# Design review: a nanobody against IrrE N-terminal-like domain-containing protein

Target, IrrE N-terminal-like domain-containing protein: MSEVNHHLLKIVNDMDLDLIFVNMDRSGIYYASEKTIFLSNRLLEKNSDFEISHELGHCIKKHEELSDYYNATDYGRQKLEFEANRIAIEILLYIWSNEYDFEKEQLNAVKFMEYYNIPWTLEGYVRESMSNYA

Starting nanobody, numbered sequentially along the chain: QVQLQESGGGLVQPGGSLRLSCAASGSLFAIYSMGWYRQPPGKQREWVATINLAGTTNYADSVKGRFAISRDNAKNTVYLQMNDLKPEDTAVYYCNADLLDKESWGQGTQVTVSS

Structure prediction before any mutation:
Amino acid sequence: MSEVNHHLLKIVNDMDLDLIFVNMDRSGIYYASEKTIFLSNRLLEKNSDFEISHELGHCIKKHEELSDYYNATDYGRQKLEFEANRIAIEILLYIWSNEYDFEKEQLNAVKFMEYYNIPWTLEGYVRESMSNYA
Amino acid sequence: QVQLQESGGGLVQPGGSLRLSCAASGSLFAIYSMGWYRQPPGKQREWVATINLAGTTNYADSVKGRFAISRDNAKNTVYLQMNDLKPEDTAVYYCNADLLDKESWGQGTQVTVSS
């Protein structure tokens, strides 16, 4: 079983959130009323840091207060999901920069995405975020 | 990393009030622990107040009941409301941001409490 990154756990705990693995179909969900991030048990055997950070993105941006917008259209849902993904990448890049030296510039994005199992469809944003990080 | 800009300092009479602001850069403001420190003339920088990412506040004994820290995550701004100011509150006030034990500091704003 992969362990959750200790920096990420610190952020979760400092936000007064619980982190619980359960049997469910979706990868993760943030329930504001329970102050809890639920993750699928399928993630216990791999790096779950991206999924945790994604749900933190929903918490940080208070997407639970936008549930009507989220549920009304595919556009609204996709916009808020991308916002959560953007925040997730920013969190993970911050953690990555604290633990590693970015010496091999052309390989950093691929190694970063492989390490955190970030969906390749987000590669454009990852590369943009890395170029702005320095 | 995060850049911090303080404002709102100035000259005030004893018993007066000031509100300091600190504007922060970046998309991760909401998860920083934010704080105010001050450096009185000829003394070391000392802690004043902290507000963590959950909104929990803590204060130095010397300012409890007179100062209030707050944050507005939508505006990337932290505030220090300072009431019932005393000459000993005279100092340069610094905004501080901490994420994962890495601190960032503003350049400071002067507060002078004098008759």
């Amino acid at each position: 079983m992969s362990e959750v990154n200790h920096h990420l756990l610190k952020i979760v705990n400092d936000m007064d959130l619980d982190l619980i693995f359960v049997n469910m179909d979706r990868s993760g969900i943030y329930y504001a009323s329970e102050k809890t991030i639920f993750l699928s048990n399928r993630l216990l055997e791999k790096n779950s840091d991206f999924e945790i950070s994604h749900e933190l993105g929903h918490c940080i941006k208070k997407h639970e207060e936008l549930s009507d917008y989220y549920n009304a259209t595919d556009y609204g849902r996709q916009k808020l999901e991308f916002e959560a993904n953007r925040i997730a990448i920013e969190i993970l890049l911050y953690i990555w920069s604290n633990e590693y030296d970015f010496e091999k510039e052309q390989l950093n994005a691929v190694k970063f995405m492989e390490y955190y199992n970030i969906p390749w469809t987000l590669e454009g944003y990852v590369r943009e975020s890395m170029s702005n990080y320095a | 990393q995060v850049q911090l800009q303080e404002s709102g300092g100035g000259l005030v009479q004893p018993g007066g009030s000031l509100r300091l602001s600190c504007a922060a850069s970046g998309s991760l403001f909401a998860i920083y622990s934010m704080g105010w420190y001050r450096q009185p003339p000829g003394k070391q920088r000392e802690w004043v107040a902290t507000i963590n990412l959950a909104g929990t506040t803590n204060y130095a004994d010397s300012v409890k009941g007179r100062f209030a820290i707050s944050r507005d995550n939508a505006k990337n701004t932290v505030y220090l409301q300072m009431n019932d100011l005393k000459p000993e509150d005279t100092a340069v006030y610094y905004c501080n941001a901490d994420l994962l034990d890495k601190e960032s500091w503003g350049q400071g704003t002067q507060v002078t409490v004098s008759s």

All structures and changes in binding described here were computed, not measured.

## The CDR2 and CDR3 contacts

The first candidate combined L53G, A54I and L100I. In the starting nanobody, which served as the baseline, L53 lay against target D14 and M15, A54 against target M15, and L100 against target H7 and Y94. The variant was predicted to bind less tightly than the baseline. G53 only grazed target M15, I54 kept that contact, and I100 added target I11 and N98. Binder N52 gained hydrogen bonds to the target's D14 backbone and D16, and binder T56 gained one to D16. These contacts did not explain the decline, and no single mutation could be blamed.

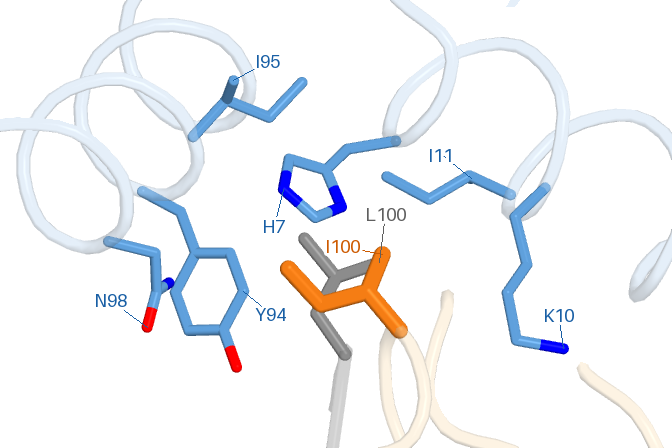
L100I near target H7, I11, Y94 and N98, with the old side chain in gray, the new one in orange and target residues in blue. Dashes in these pictures mark polar contacts in a single prediction; some don't hold up in repeat predictions, and the text doesn't count them.

The next candidate carried A30I, L99I and L100S. Binder A30 had brushed target I60, L99 had rested on target Y94 and made a backbone hydrogen bond to it, and L100 had met target H7 and Y94. Per the model, the combination probably lowered affinity sharply. No reliable binding arrangement emerged. Branching close to the backbone at 99 or losing nonpolar surface at 100 may have disturbed the hold on Y94, though the added bulk at 30 could also have mattered.

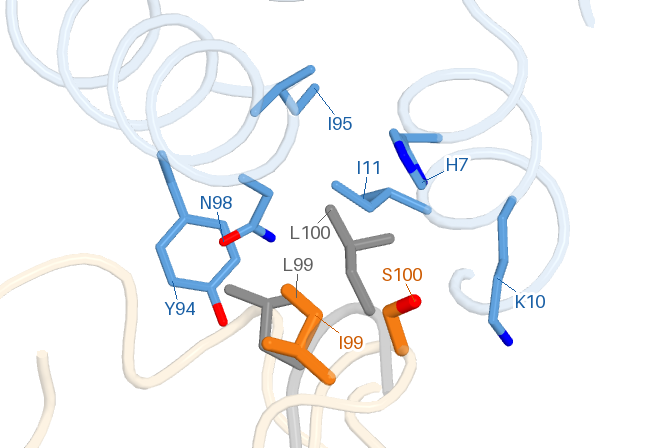
L100S and L99I laid onto the baseline pose, near target H7, I11 and Y94.

K102R changed a CDR3 lysine that leaned on target N98. With it in place, predicted binding stayed about level, and it was not adopted. The arginine kept that contact and hydrogen-bonded to target N98 and the backbone of S97. Such bonds replace ones made to water, which may explain the lack of a clear gain.

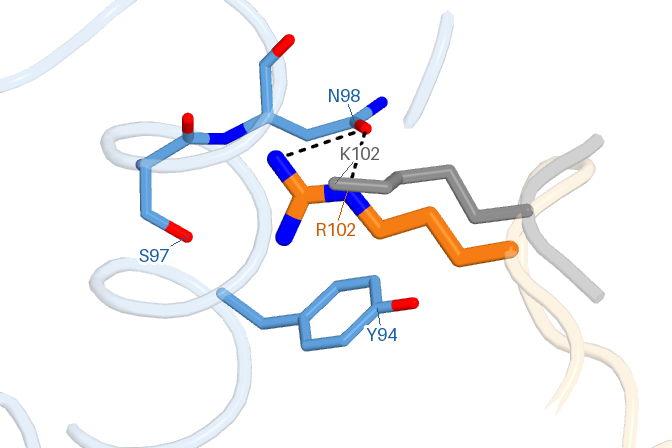
K102R beside target Y94, S97 and N98.

## Along the target helix from I87 to Y94

S27D replaced a CDR1 serine in faint contact with target I87 and E90. The modelled complex held together about as tightly as the baseline, so serine stayed. The aspartate formed a salt bridge with target R86 and settled against I87. The cost of partly dehydrating the charges may have cancelled their attraction.

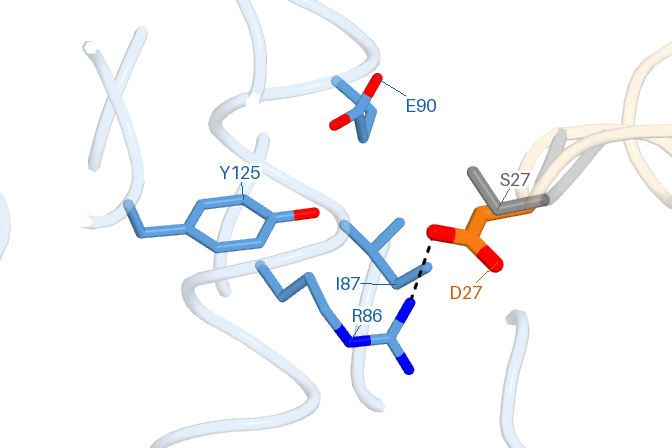
S27D beside target R86, I87 and E90.

L99F altered the binder leucine that met target Y94 through both close contact and a backbone hydrogen bond. The model indicated that it probably lowered affinity greatly, and the nanobody could no longer be placed with confidence. Since phenylalanine is also hydrophobic, the likely problem was shape: a larger, rigid ring may not have fitted beside the tyrosine.

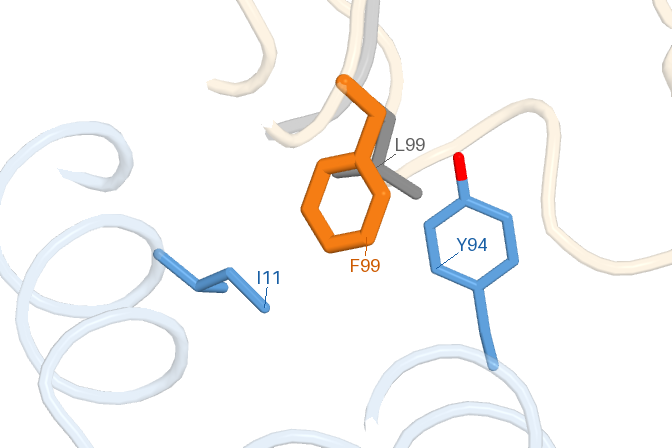
L99F beside target I11 and Y94.

L28H changed the CDR1 leucine lying across target E90 and I91. With histidine in place, computed binding fell steeply, leaving no dependable pose. Leucine probably suited I91 and the nonpolar stem of E90 much better than a polar ring that needed hydrogen-bond partners.

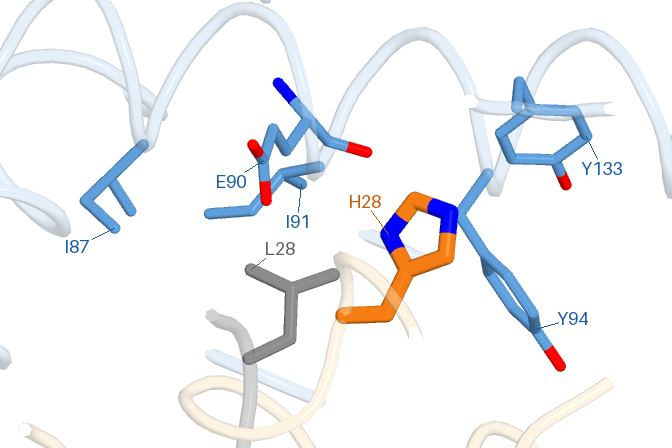
L28H near target I87, E90, I91 and Y94.

## The surface around target I11, M15 and I60

I31L exchanged a CDR1 isoleucine touching target I11 and I60 for its isomer. The variant was predicted to bind more tightly and became the baseline. L31 kept both contacts and also reached target M15 and I91. Moving the branch one carbon farther from the backbone apparently let the same volume fill this hydrophobic patch more completely.

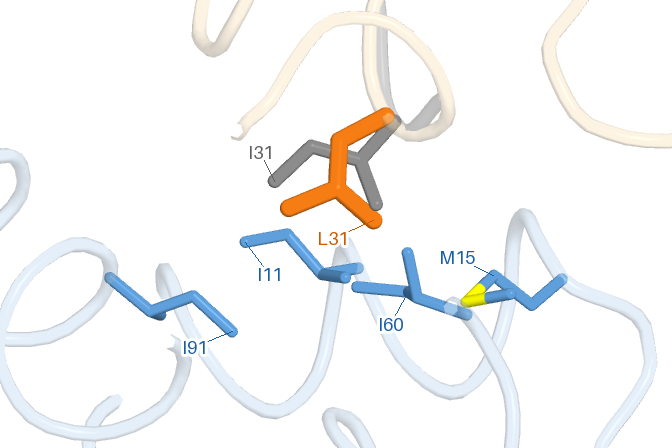
I31L among target I11, M15, I60 and I91.

L31W, L53T and L100F came together next. In the new baseline, L31 contacted target I11, M15, I60 and I91, L53 contacted target D14 and M15, and L100 spanned target H7, K10, I11 and Y94. Per the model, these mutations probably reduced affinity by a wide margin. The pose was too uncertain to show contacts. The aromatic rings may have crowded sites suited to leucine, but their effects were not separated from that of the threonine.

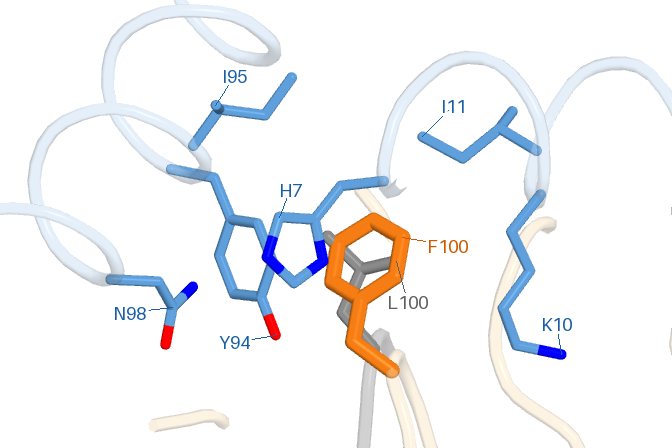
L100F near target H7, K10, I11 and Y94.

Another candidate joined L31F, L53D and L99F. These binder leucines had faced the target's I11 patch, its D14 and M15, and its Y94, respectively. With the mutations in place, predicted binding fell heavily, and no trustworthy complex was found. L99F had been damaging alone and was a plausible cause. An aspartate close to target D14 could have added charge repulsion.

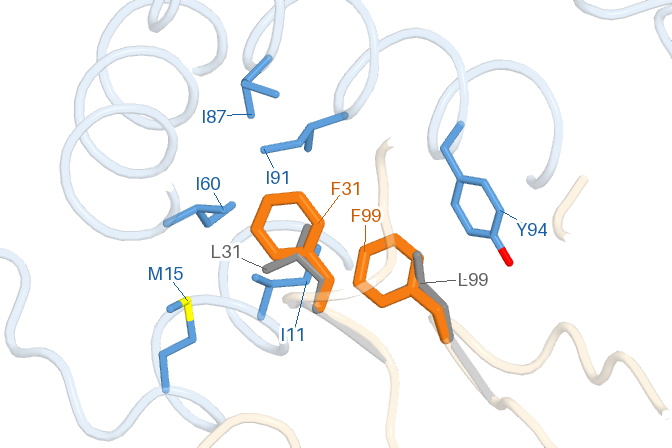
L31F and L99F laid onto the baseline pose, near target I11, M15, I60, I91 and Y94.

## CDR3 beside target S97 and N98

K102R was then tried on the L31 baseline, where the lysine made only glancing contact with target Y94 and N98. The variant was expected to bind about as tightly as the baseline and was set aside. Arginine lay against both residues and hydrogen-bonded to target S97 and N98. Once more, the added contacts brought no clear benefit.

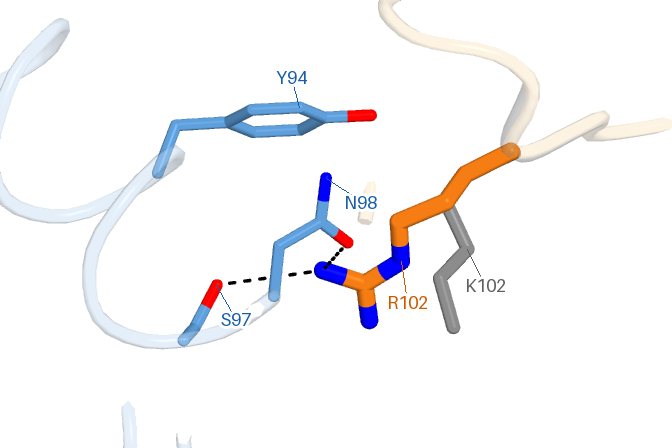
K102R near target Y94, S97 and N98.

K102T replaced that same lysine at the fringe of target Y94 and N98. According to the model, it probably lowered affinity substantially. Threonine skimmed the same residues, so the contacts did not account for the loss. Side-chain length or positive charge, both shared by lysine and arginine, may have mattered here.

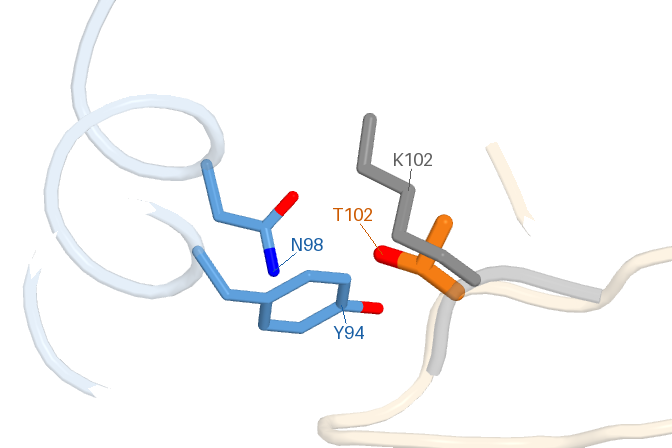
K102T beside target Y94 and N98.

## CDR1 and the I11 patch

S27P, L28I and L31F all fell within CDR1. S27 had grazed target I87 and E90, L28 had covered target E90 and I91, and L31 had sat among target I11, M15, I60 and I91. With these mutations in place, modelled binding stayed roughly level, and the baseline was kept. P27 met target E90, and I28 added target Y94 to the leucine's contacts. F31 gained target L56 and I87 but lost M15. The patch could apparently accept a phenyl ring, at least with these neighbors.

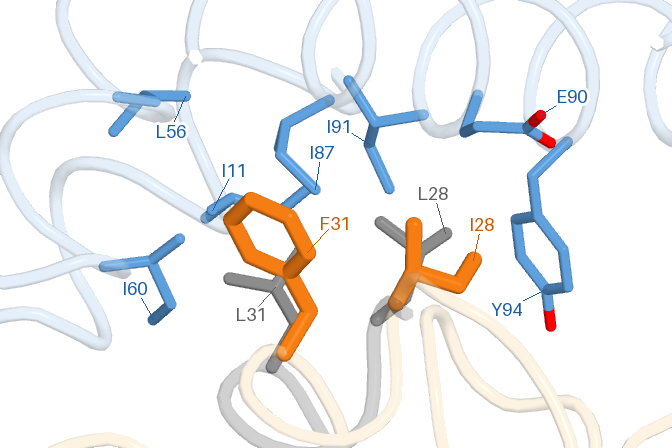
L31F and L28I near target I11, L56, I60, I87, E90, I91 and Y94.

L31F was also combined with S27D and L100R. Binder S27 had lain at the edge of target I87 and E90, L31 in the I11 patch, and L100 along target H7, K10, I11 and Y94. The variant was predicted to bind far less tightly than the baseline and had no well-defined pose. S27D and L31F had each been tolerated in other settings, so suspicion fell on L100R, although it was not isolated. It would have put a positive charge on a largely nonpolar surface beside target K10.

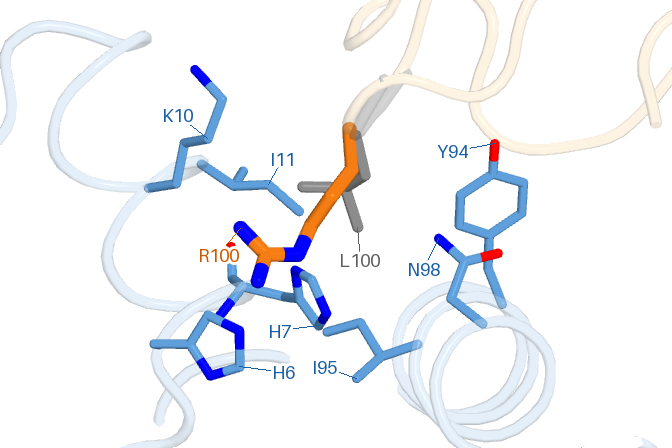
L100R laid onto the baseline pose, near target H7, K10, I11 and Y94.

## Around target D14, M15 and Y94

The next candidate carried N52S, L53A and K102R. Binder N52 had no consistent target contact, L53 rested on target D14 and M15, and K102 brushed target Y94 and N98. Per the model, the set probably boosted affinity, and all three mutations joined L31 in the baseline. S52 still lacked a steady partner, and A53 touched D14 and M15 only lightly. Binder A54 now sat against target M15, while R102 lay on target Y94 and hydrogen-bonded to S97. Because K102R alone had changed little, the smaller CDR2 residues probably contributed, perhaps by letting the loop settle closer.

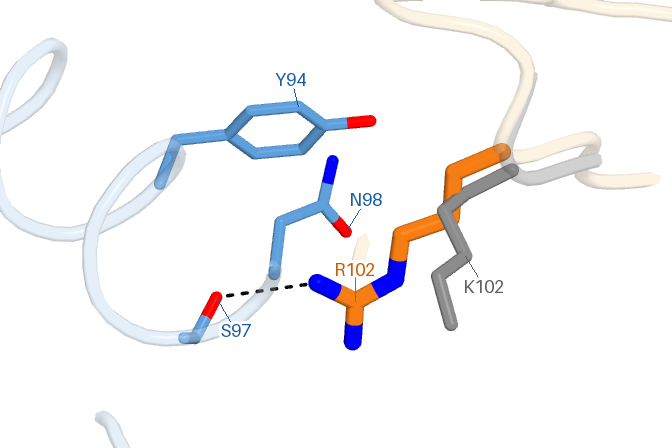
K102R with target Y94, S97 and N98.

L31I, A53L and A54L followed. L31 had contacted target I11, M15, I60 and I91, and A53 had skimmed target D14 and M15. A54 had touched target M15 and shared a backbone-to-backbone hydrogen bond with D14. With the mutations in place, predicted binding fell sharply. L53 regained its earlier contacts, binder Q1 reached target Y133, and R102 hydrogen-bonded to target N98. However, I31 lost target I91, L54 lost the backbone bond, and binder A30 and L99 left target I60 and I11, respectively. The nanobody may have shifted, giving up central hydrophobic contacts for less valuable peripheral ones.

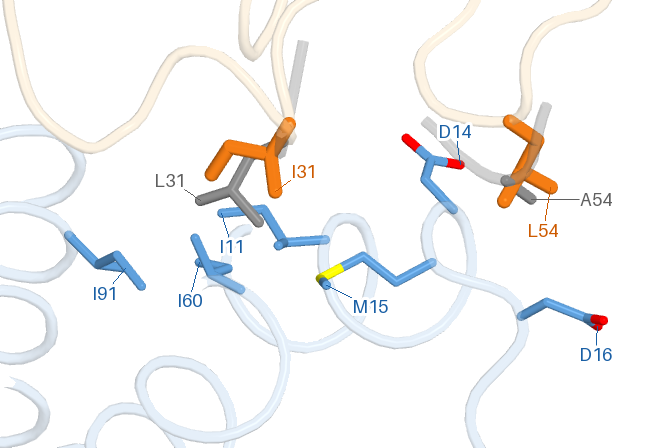
L31I and A54L near target I11, D14, M15, I60 and I91.

Y32N, L99E and L100R changed residues around target Y94. Binder Y32 had grazed it, L99 had contacted it and target I11 while keeping its backbone hydrogen bond, and L100 had bridged it to target H7, K10 and I11. The computed complex was far weaker than the baseline, and its geometry was uncertain. Charged side chains in place of both leucines were probably costly to bury, though Y32N may have contributed.

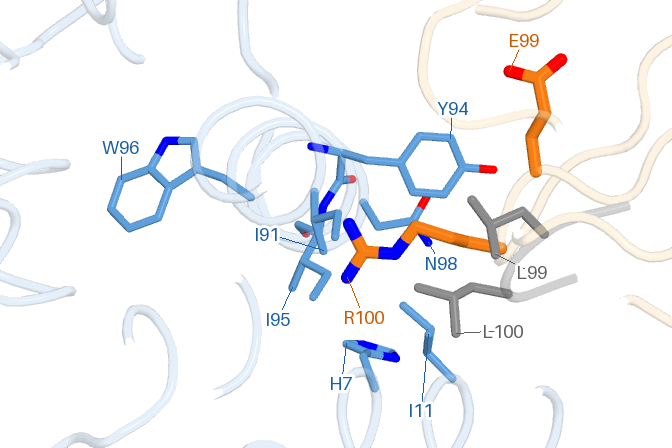
L100R and L99E laid onto the baseline pose, near target H7, I11 and Y94.

Another candidate combined A54K, L100W and R102Y. A54 had engaged target M15 and the D14 backbone, L100 had covered target H7, K10, I11 and Y94, and R102 had held target Y94 and S97. The model suggested a probable large drop in affinity and gave no credible placement. A long, charged residue at 54, excess bulk at 100 and lost charge at 102 were all possible causes.

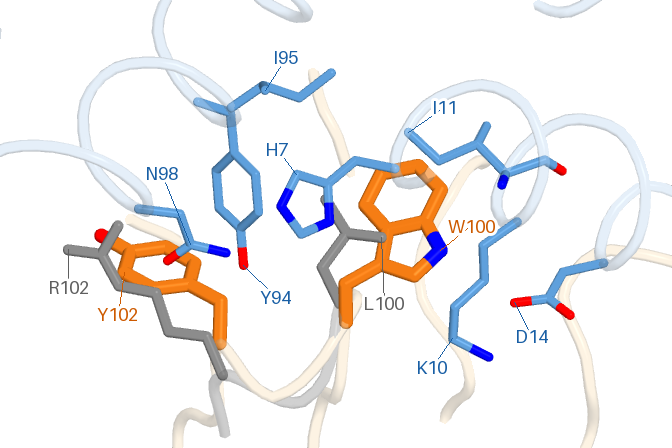
L100W and R102Y laid onto the baseline pose, near target H7, K10, I11, Y94 and N98.

S27N, A53N and A54M were tried together. S27 had lightly touched target I60, I87 and E90, A53 had brushed target D14 and M15, and A54 had met target M15 and bonded to the D14 backbone. With these mutations in place, predicted binding fell. N27 contacted target I87 and hydrogen-bonded to E90, and N53 bonded to the target's D14 backbone. M54 stayed on M15 but lost its backbone bond, and binder A30 and L99 again left target I60 and I11. The new polar contacts apparently did not make up for poorer seating.

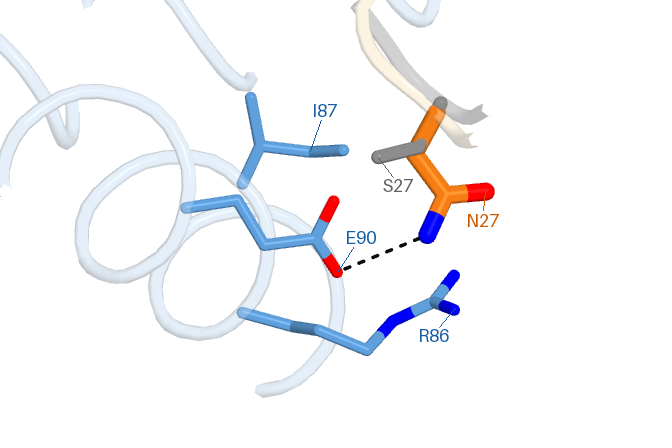
S27N beside target R86, I87 and E90.

## The whole interface

The best design carried I31L, N52S, L53A and K102R, and was predicted to bind far more tightly than the starting nanobody, with a confidently modelled interface.

Final sequence: QVQLQESGGGLVQPGGSLRLSCAASGSLFALYSMGWYRQPPGKQREWVATISAAGTTNYADSVKGRFAISRDNAKNTVYLQMNDLKPEDTAVYYCNADLLDRESWGQGTQVTVSS

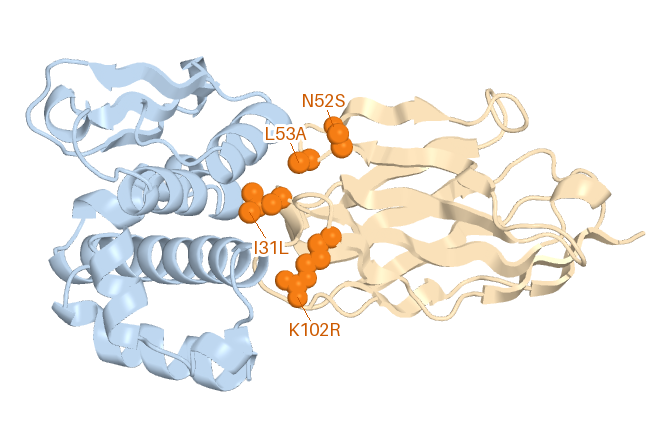
The final complex, with the target in pale blue, the binder in pale orange and side chains that differ from the start as orange spheres.

The predictions favored medium-sized aliphatic side chains against the target's helices. Binder L28 covered target E90 and I91, A30 met target I60, and L31 filled the patch of target I11, M15, I60 and I91. Leucine outperformed isoleucine at 31, and phenylalanine was tolerated in one combination. Binder L99 and L100 both contacted target I11 and Y94, with L99 adding a backbone hydrogen bond to Y94 and L100 reaching H7 and K10.

At the edges, the predictions favored small residues at binder positions 52 to 54, with A54 against target M15 and the D14 backbone, and a long, positive side chain at 102 near target Y94 and S97. They disfavored histidine at 28, phenylalanine at 99 and threonine at 102, each tested alone. Evidence from combinations also argued against charged residues at 99 or 100, aromatics at 100 and larger residues at 54. Extra polar contacts at the rim did not by themselves improve predicted binding, so preserving the hydrophobic fit appeared to matter more.